Our target is the NADP-dependent 3-hydroxy acid dehydrogenase YdfG from unclassified Muribaculaceae, or possibly one domain of it: MNILIIGATSGIGHCLWKYYVAKDHNVIVTGRRKELLENMAKNFPEHTHAILCDISHTKLLDNALASIIHKYGQIDLAIVCAGIGELNPNLDVETELSTLSVNVMGWANAVASIYRVFERQKSGHLVTVTSVQPSAIAY

Our starting binder is an antibody Fv, with a heavy and a light chain: VH: EVQLVESGGGLVQPGGSLRLSCAASGFTLSNYPMSWVRQAPGKGLEWVSLITVRGNTDYADSVKGRFIISRDNSKNTLYLQMNSLRAEDTAVYYCARDKLIPGFYVWGQGTTVTVSS VL: DIQLTQSPSFLSASVGDRVTITCRASQGIEGYLAWYQQKPGKAPKLLIYGASMLQSGVPSRFSGSGSGTEFKLTISSLQPEDFATYYCQQDFSDGYLTFGQGTRLEIK

Modelled complex:
């Protein structure tokens, strides 16, 4: 399968990445943390496809999805693990607003872009992961 | 462990034909987009052709209509059929496994094609 | 067609020098750029993908930067094994790939 995991550098997304690459699936991982993405691709180079991408950037994500479809044909499963909110140990209001903007806008942009892809494909599963329970959309 | 090995190069006259092969080992070739890249003596790299995972093909303008990329999944082998060869087609031909974002990570050793009278 | 122009085409430098090679695209390609090293008689070796991502097994003295139309490969402290020809490559749209003309790096 060709699997897209957004928010794959920590938490459930990281565990899912490791699980699916161990089963020889192609796993596309996106994030803003270059070193973490490089390490993931280094550890499983045959099945990890790392994209340095600010997910709030709609154009960059759409181009990445288009490249996936052009070269690999389709996306079978998309897992959005982007959390809302980040721990702010200094309680900085500007940092909290920046964190909310990235997580909320990025999540919405990712879901919309993936939904458009699956609508064109007439296939695919979209799973959103929260702190409580994942949700799935299938065609 | 992952390896690409080209073969089928040689000397051919202008207007002739030649088929290059690229044997893959350590991975299933049909699961990856694959390209041919060539390099004329003393010159830079030139992309030649791409076959996608679904089998769609793309060609550089300089070879379109003369070259045909294909694969045989039962032999785990990529091919480049080169027809109507010209002197400017003289090069080392590499097969390469493509990545999602630009970058050929896996390359063969190359095979030499010489088009000369 | 997206043309890539490298500068300089030729560079002579000493071991320990900081070296920068520039690749300029004829139109915006965002971060869809790779850098390769090639030694005589060998296949190219991928150094940098996605403009700035370091390929596994490549020394950390190599780094890539840039976006849009201008990209740079930097070697922070040149080593004897770094004398080679360097190519940039784009794959921005429609599967049409192009390479820069190359930059030959020689030891002084």
């Amino acid at each position: 399968m060709n699997i897209l995991i957004i928010g794959a550098t920590s938490g459930i997304g990281h565990c899912l990445w490791k699980y699916y690459v161990a089963k020889d699936h192609n796993v596309i991982v996106t994030g803003r943390r270059k070193e973490l993405l490089e390490n993931m691709a280094k550890n499983f180079p045959e099945h990890t496809h790392a994209i340095l991408c600010d997910i709030s950037h709609t154009k960059l994500l759409d181009n990445a999805l288009a490249s996936i479809i052009h070269k690999y044909g389709q996306i079978d499963l998309a897992i959005v693990c982007a959390g809302i909110g980040e721990l702010n140990p200094n309680l900085d209001v500007e940092t909290e607003l920046s964190t909310l903007s990235v997580n909320v806008m990025g999540w919405a942009n990712a879901v919309a872009s993936i939904y458009r892809v699956f609508e064109r494909q007439k296939s695919g599963h979209l799973v959103t992961v929260t702190s409580v329970q994942p949700s799935a959309i299938a065609y | 462990e992952v390896q690409l090995v080209e073969s089928g190069g040689g000397l051919v006259q202008p207007g002739g034909s030649l088929r290059l092969s690229c044997a893959a080992s350590g991975f299933t070739l049909s699961n990856y987009p694959m390209s041919w890249v060539r390099q004329a003596p003393g010159k830079g790299l030139e992309w030649v052709s791409l076959i996608t995972v679904r089998g769609n093909t793309d060609y550089a303008d300089s070879v379109k209509g003369r070259f045909i990329i294909s694969r045989d999944n039962s032999k785990n082998t990529l091919y480049l059929q080169m027809n109507s060869l010209r002197a400017e087609d003289t090069a080392v031909y590499y097969c390469a496994r493509d990545k999602l974002i630009p970058g050929f990570y896996v390359w063969g050793q190359g095979t030499t094609v010489t088009v000369s009278s | 067609d997206i043309q890539l122009t490298q500068s300089p085409s030729f560079l002579s430098a000493s071991v320990g020098d900081r070296v920068t090679i520039t690749c300029r695209a004829s139109q915006g390609i965002e971060g869809y750029l790779a850098w390769y090293q090639q030694k005589p008689g060998k296949a190219p070796k991928l150094l940098i993908y996605g403009a700035s991502m370091l390929q596994s097994g490549v020394p950390s003295r190599f780094s890539g930067s840039g976006s849009g139309t201008e990209f740079k490969l930097t070697i922070s402290s040149l080593q004897p094994e770094d004398f080679a020809t360097y190519y940039c490559q784009q794959d921005f749209s429609d599967g049409y790939l192009t390479f820069g003309q190359g930059t030959r790096l020689e030891i002084k």

Numbering runs sequentially along each chain, rather than by an antibody scheme. The site includes a target strand carrying I51 and L52, a helix bearing K34 and E38, and another helix presenting N63, H70, K71 and Y72. The heavy CDR3 loop lies across the strand and that second helix, while light CDR2 meets the first.

Every structure, and every verdict on whether a substitution strengthens, weakens or maintains binding, is a computational prediction rather than a measurement. We compare each candidate with the best design so far, which we call the parent.

## Candidate 1: Both chains at once

We begin with heavy V to D at position 53 and L to N at position 100, plus light Y to V at position 32 and G to Y at position 95. Heavy V53 meets target K71 and Y72, and heavy L100 nestles among target residues including I28, I51, I68 and Y72. Light Y32 hydrogen-bonds to the backbone of target N63 and A64, and light G95 grazes H70.

The calculation strongly disfavors this candidate and finds no reliable pose. Putting polar groups into hydrophobic contacts is a plausible cause, though we cannot single out one substitution.

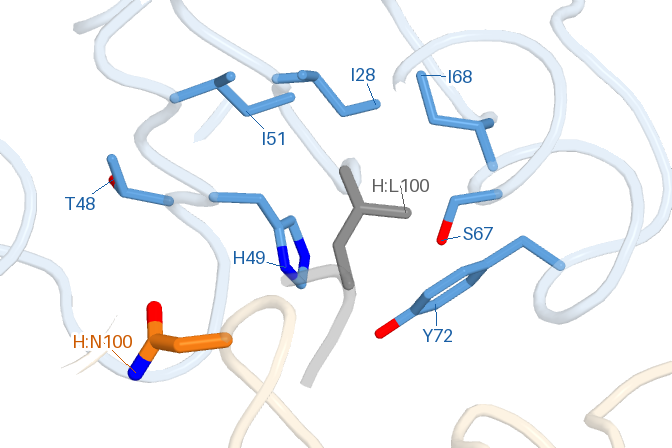
Heavy L to N at position 100 is overlaid on the parent's pose near target I28, I51, I68 and Y72, with the old side chain gray, the new one orange and target residues blue. These views use one predicted model apiece and draw its polar contacts as dashes; the discussion ignores those that don't recur across predictions.

## Candidate 2: Leucine in heavy CDR1

Next comes heavy P to L at position 33, where the proline rests against target K71 and Y72.

By the score, the result is far inferior, and the binder cannot be placed with confidence. Leucine may be too bulky here, or the loop may need proline's rigidity.

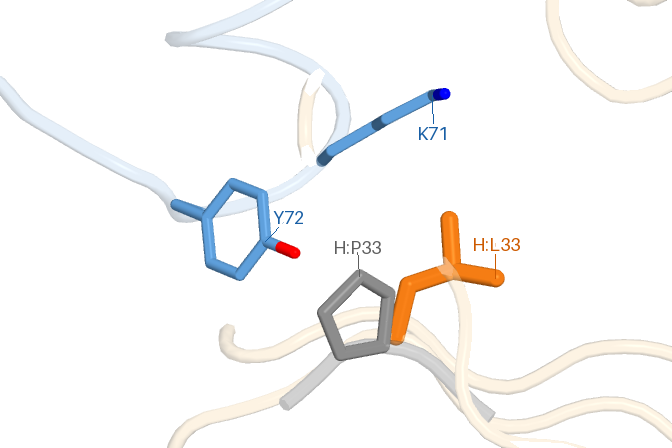
Heavy P to L at position 33 is shown beside target K71 and Y72.

## Candidate 3: The base of heavy CDR3

Heavy R97 forms a salt bridge with target E46. What happens with R to Y at position 97?

It is heavily disfavored by the calculation, leaving no dependable structure to inspect. Tyrosine cannot supply a positive charge to the glutamate, which probably explains the loss.

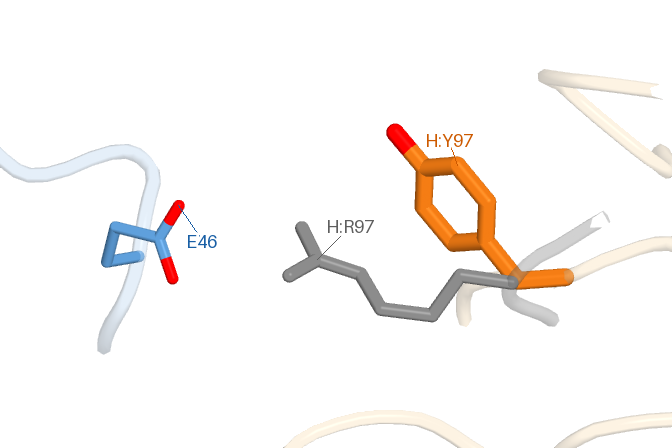
Heavy R to Y at position 97 is shown with target E46.

## Candidate 4: Isoleucine in heavy CDR1

We return to the proline against target K71 and Y72, now with heavy P to I at position 33.

This too is far inferior by the score, with an uncertain pose. Since leucine and isoleucine fare alike, hydrophobicity seems insufficient without proline's compact ring.

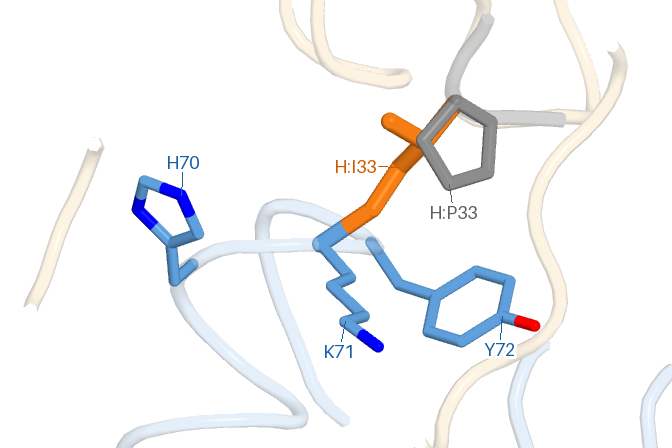
Heavy P to I at position 33 appears beside target H70, K71 and Y72.

## Candidate 5: A proline in heavy CDR3

Now consider heavy P to F at position 102. This proline has no lasting contact with the target.

The calculation favors the change, and it becomes our parent. Heavy F102 lies against target I51, although light Y32 loses its hydrogen bond to the N63 backbone. The likely gain is that a previously unengaged position now covers hydrophobic surface on the strand.

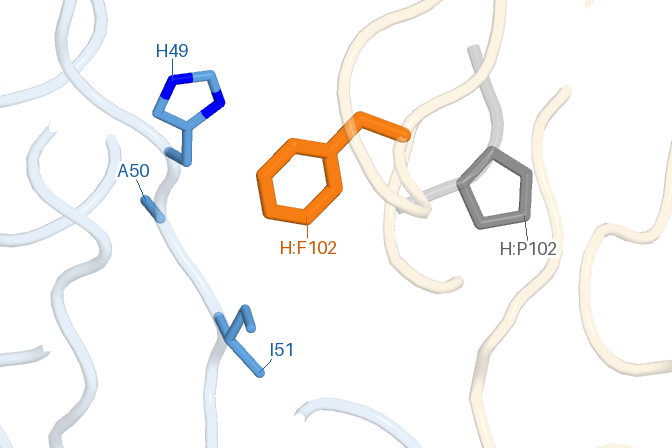
Heavy P to F at position 102 is shown with target H49, A50 and I51.

## Candidate 6: Along heavy CDR3

Here the heavy chain takes R to P at position 97, K to R at position 99, L to V at position 100 and I to L at position 101. In the parent, heavy R97 pairs with target E46, and heavy K99 bonds to the T48 backbone. Heavy L100 sits against target H49, I68 and Y72, and heavy I101 against I51 and S67.

The candidate is inferior by the score. The binder shifts: heavy P97 has no stable partner, heavy R99 only brushes the target, heavy V100 meets target I51 and K71, and heavy L101 meets A50 and L52. New contacts, including a salt bridge from heavy R54 to target D76, apparently cannot repay the lost charge pair and altered packing.

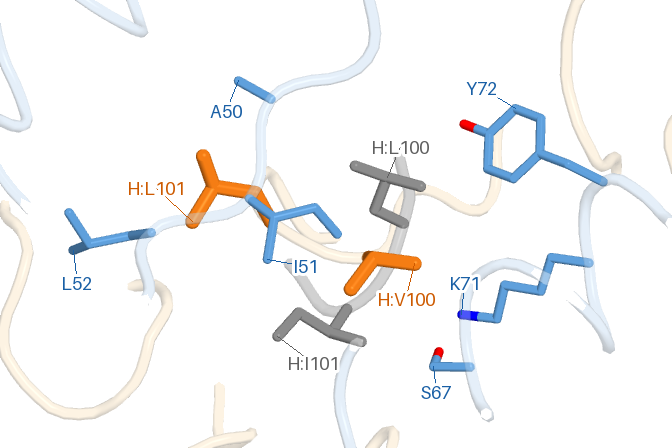
Heavy L to V at position 100 and I to L at position 101 appear near target A50, I51, L52 and K71, with the parent overlaid on the new pose.

## Candidate 7: Heavy CDR3 and light CDR2

We combine heavy K to F at position 99 and L to F at position 100 with light S to D at position 52 and M to N at position 53. The heavy residues make the parent contacts just described. Light S52 bonds through its backbone to target K34, and light M53 lies among K34, L37, E38 and L52.

The combination is strongly disfavored by the calculation, and no trustworthy pose emerges. The rings may crowd the interface, or asparagine may poorly replace methionine's long nonpolar side chain.

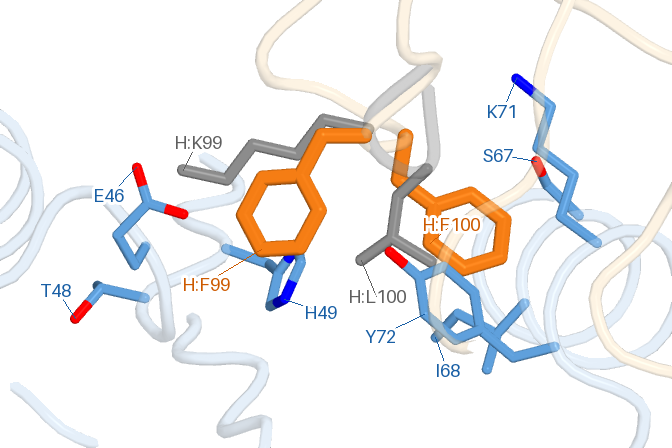
Heavy K to F at position 99 and L to F at position 100 are overlaid on the parent's pose near target T48, H49, I68 and Y72.

## Candidate 8: Around the rim

This candidate has heavy N to R at position 31, with light E to D at position 30, G to N at position 31 and D to A at position 94. Heavy N31 skims target N26 and Y72. Light E30 and G31 make glancing contact around target L60, and light D94 has no consistent partner.

It is superior by the score, so all four substitutions carry forward. Heavy R31 hydrogen-bonds to the backbone of target D24, and light N31 to that of L52. Light D30 touches target L60 and bonds to N63, while light A94 rests on H70. Nearby, light Y32 rearranges its contacts and light G95 gains a backbone bond to target H70. Turning loose approaches into defined contacts probably helps, but the credit belongs to the group.

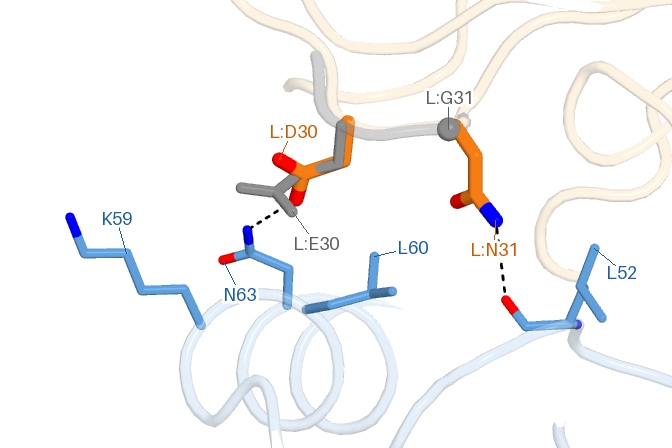
Light E to D at position 30 and G to N at position 31 are shown with target L52, K59, L60 and N63.

## Candidate 9: A ring in light CDR2

Take light M to F at position 53, where methionine contacts target K34, L37, E38 and L52.

The score is essentially level, and we keep the parent. The ring preserves those contacts and adds target A50, while heavy L100 loses touch with I68. Gain and loss may simply cancel.

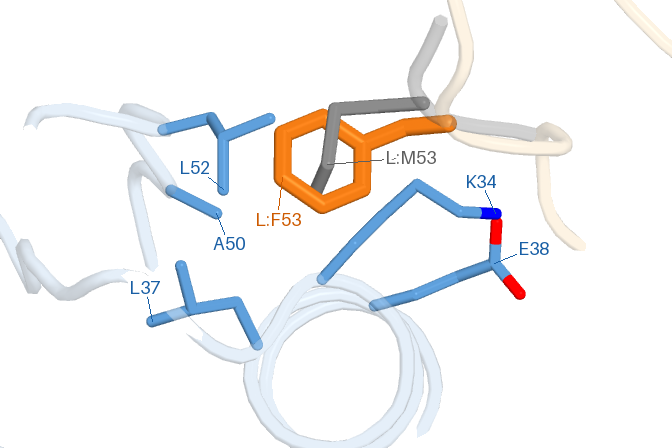
Light M to F at position 53 appears among target K34, L37, E38, A50 and L52.

## Candidate 10: Across several loops

Now we have heavy P to Q at position 33, T to W at position 52 and I to A at position 101, plus light F to N at position 92. Heavy P33 and T52 together cover target H70 through Y72, heavy I101 touches I51, and light F92 leans on N63.

This design is far inferior by the score, and its placement is unresolved. Losing the proline could suffice, given the earlier single substitutions, though the other changes may also disturb packing.

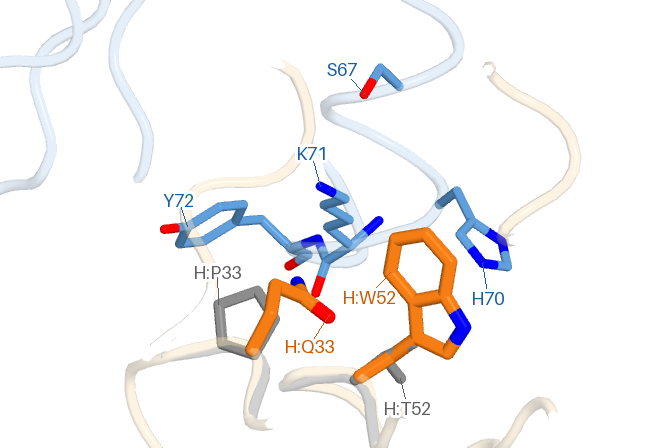
Heavy T to W at position 52 and P to Q at position 33 are overlaid on the parent's pose near target S67, H70, K71 and Y72.

## Candidate 11: A hydroxyl in light CDR1

Light Y32 rests on target N63 and hydrogen-bonds to the backbone of N63 and A64. The substitution Y to F at position 32 removes its hydroxyl.

The change is favored by the calculation and gives us a new parent. Light F32 packs against target N63 and A64, while light G95 loses its bond to H70. Perhaps the hydroxyl's hydrogen bonds do not repay the cost of taking it out of water, and the plain ring fits the helix better.

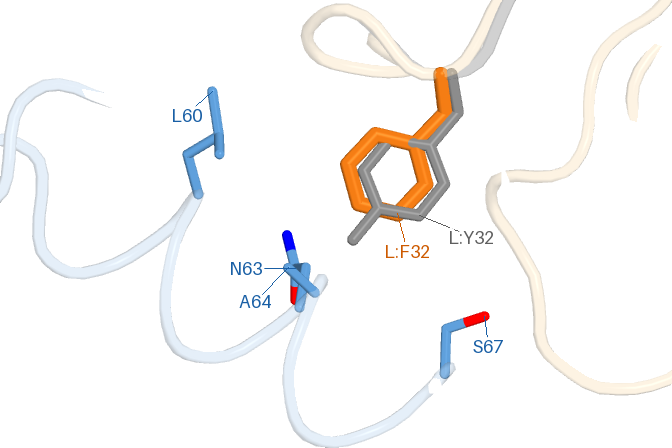
Light Y to F at position 32 is shown with target L60, N63, A64 and S67.

## Candidate 12: Both CDR1 loops and heavy CDR2

Next are heavy R to F at position 31 and D to S at position 58, with light N to E at position 31 and F to S at position 32. In the parent, heavy R31 forms a salt bridge and hydrogen bond with target D24, and heavy D58 bonds to H70. Light N31 bonds to target L52, and light F32 covers N63 and A64.

The calculation disfavors this set by a wide margin. Heavy F31 and light E31 only graze the target, neither serine holds a contact, and heavy I101 and light F92 lose some packing. The accumulated losses probably explain the drop.

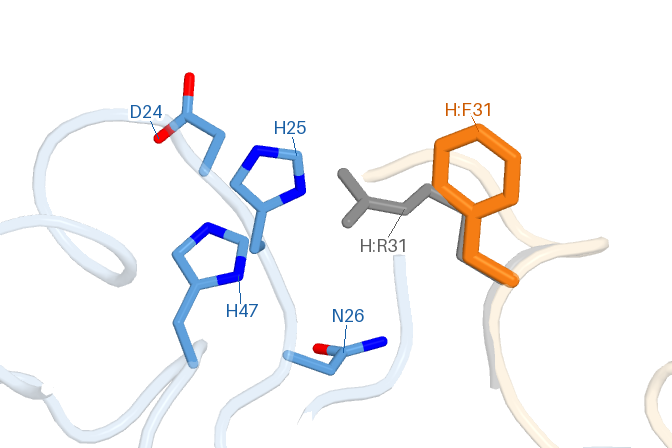
Heavy R to F at position 31 appears with target D24, H25, N26 and H47.

## Candidate 13: Polar substitutions in both chains

Consider heavy Y to N at position 32 and T to Y at position 52, plus light N to T at position 31 and G to S at position 95. Heavy Y32 and light N31 bond to the target backbone at E46 and L52, respectively. Heavy T52 sits against target H70 and K71, and light G95 brushes H70.

The result is far inferior by the score. Without a credible pose, we can only suspect lost backbone bonds or crowding near target H70.

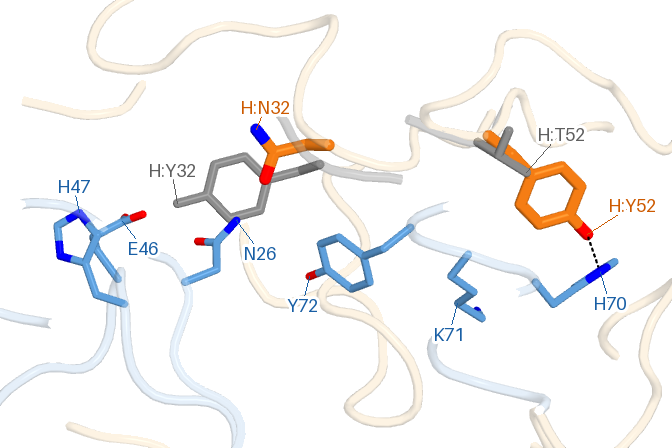
Heavy T to Y at position 52 and Y to N at position 32 are shown near target E46, H70, K71 and Y72.

## Candidate 14: A charge in light CDR1

What about light F to E at position 32, replacing the ring against target N63 and A64?

The calculation disfavors it. Light E32 hydrogen-bonds to target S67, but the ring's packing is gone. Elsewhere, heavy I101 and light G95 gain contacts, while heavy Y105 loses its bond to target P45. As with tyrosine, nonpolar packing here appears more valuable than hydrogen bonding.

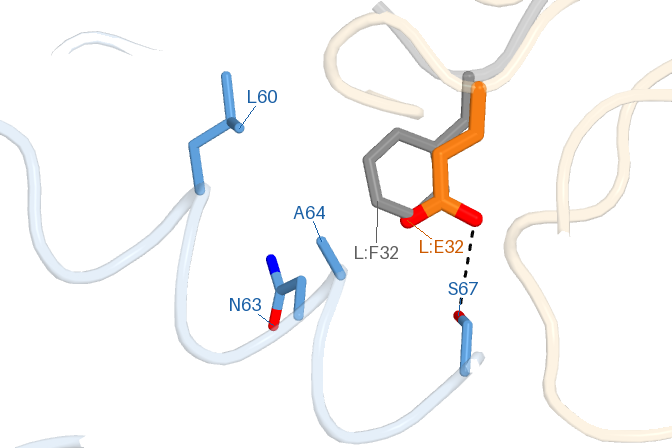
Light F to E at position 32 appears beside target L60, N63, A64 and S67.

## Candidate 15: Revisiting light CDR2

Light M to F at position 53 returns, now in the parent carrying light F32. The methionine still touches target K34, L37, E38 and L52.

The two designs are about equal by the score, so methionine stays. The ring additionally reaches target A50 and I51, and heavy Y32 gains a bond to E46, but heavy Y105 and light S56 lose contacts. This patch seems to accept either hydrophobic side chain.

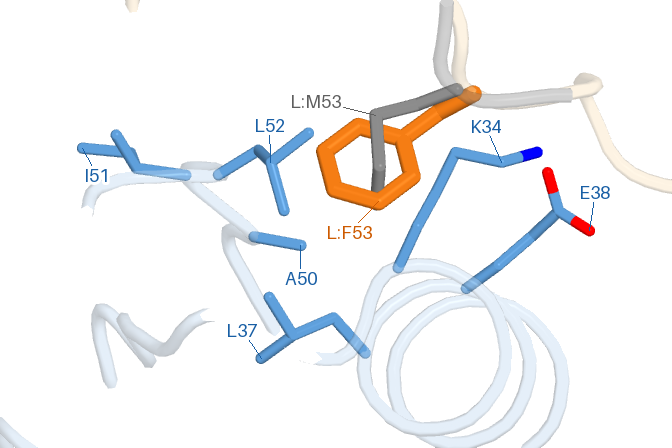
Light M to F at position 53 is shown among target K34, L37, E38, A50, I51 and L52.

## What this target wants

The best design is candidate 11, far superior to the start by the score and confidently modelled. It carries heavy R31 and F102 with light D30, N31, F32 and A94: VH: EVQLVESGGGLVQPGGSLRLSCAASGFTLSRYPMSWVRQAPGKGLEWVSLITVRGNTDYADSVKGRFIISRDNSKNTLYLQMNSLRAEDTAVYYCARDKLIFGFYVWGQGTTVTVSS VL: DIQLTQSPSFLSASVGDRVTITCRASQGIDNFLAWYQQKPGKAPKLLIYGASMLQSGVPSRFSGSGSGTEFKLTISSLQPEDFATYYCQQDFSAGYLTFGQGTRLEIK

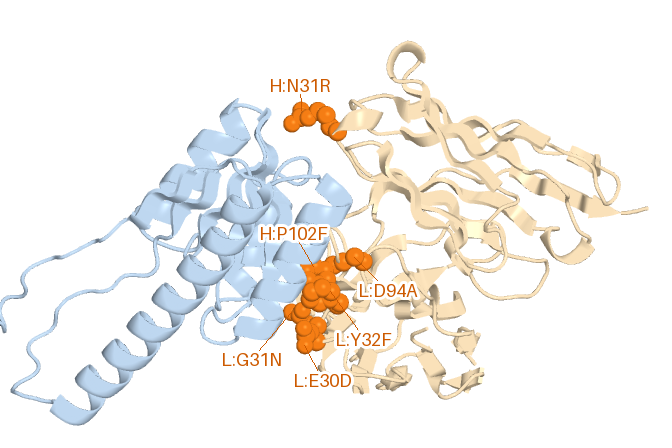
The whole final complex shows the target in pale blue and the binder in pale orange, with side chains that differ from the start as orange spheres.

The predictions favor a hydrophobic heavy CDR3, with L100, I101 and F102 covering the surface around target I51 and the neighboring helix. They favor proline at heavy 33 against target K71 and Y72, and arginine at heavy 97 opposite E46. Heavy D98 and light D91 pair with target K71 in the model, though neither is varied here.

On the light chain, the calculation prefers phenylalanine at position 32 and accepts methionine or phenylalanine at 53. At the rim, it favors as a group heavy R31 reaching target D24, short polar residues at light 30 and 31, and alanine at light 94 against target H70.

The predictions argue against larger aliphatic residues at heavy 33, giving up the salt bridge to target E46, and placing an acid at light 32. They also caution against replacing heavy L100, although that evidence comes only from combined substitutions.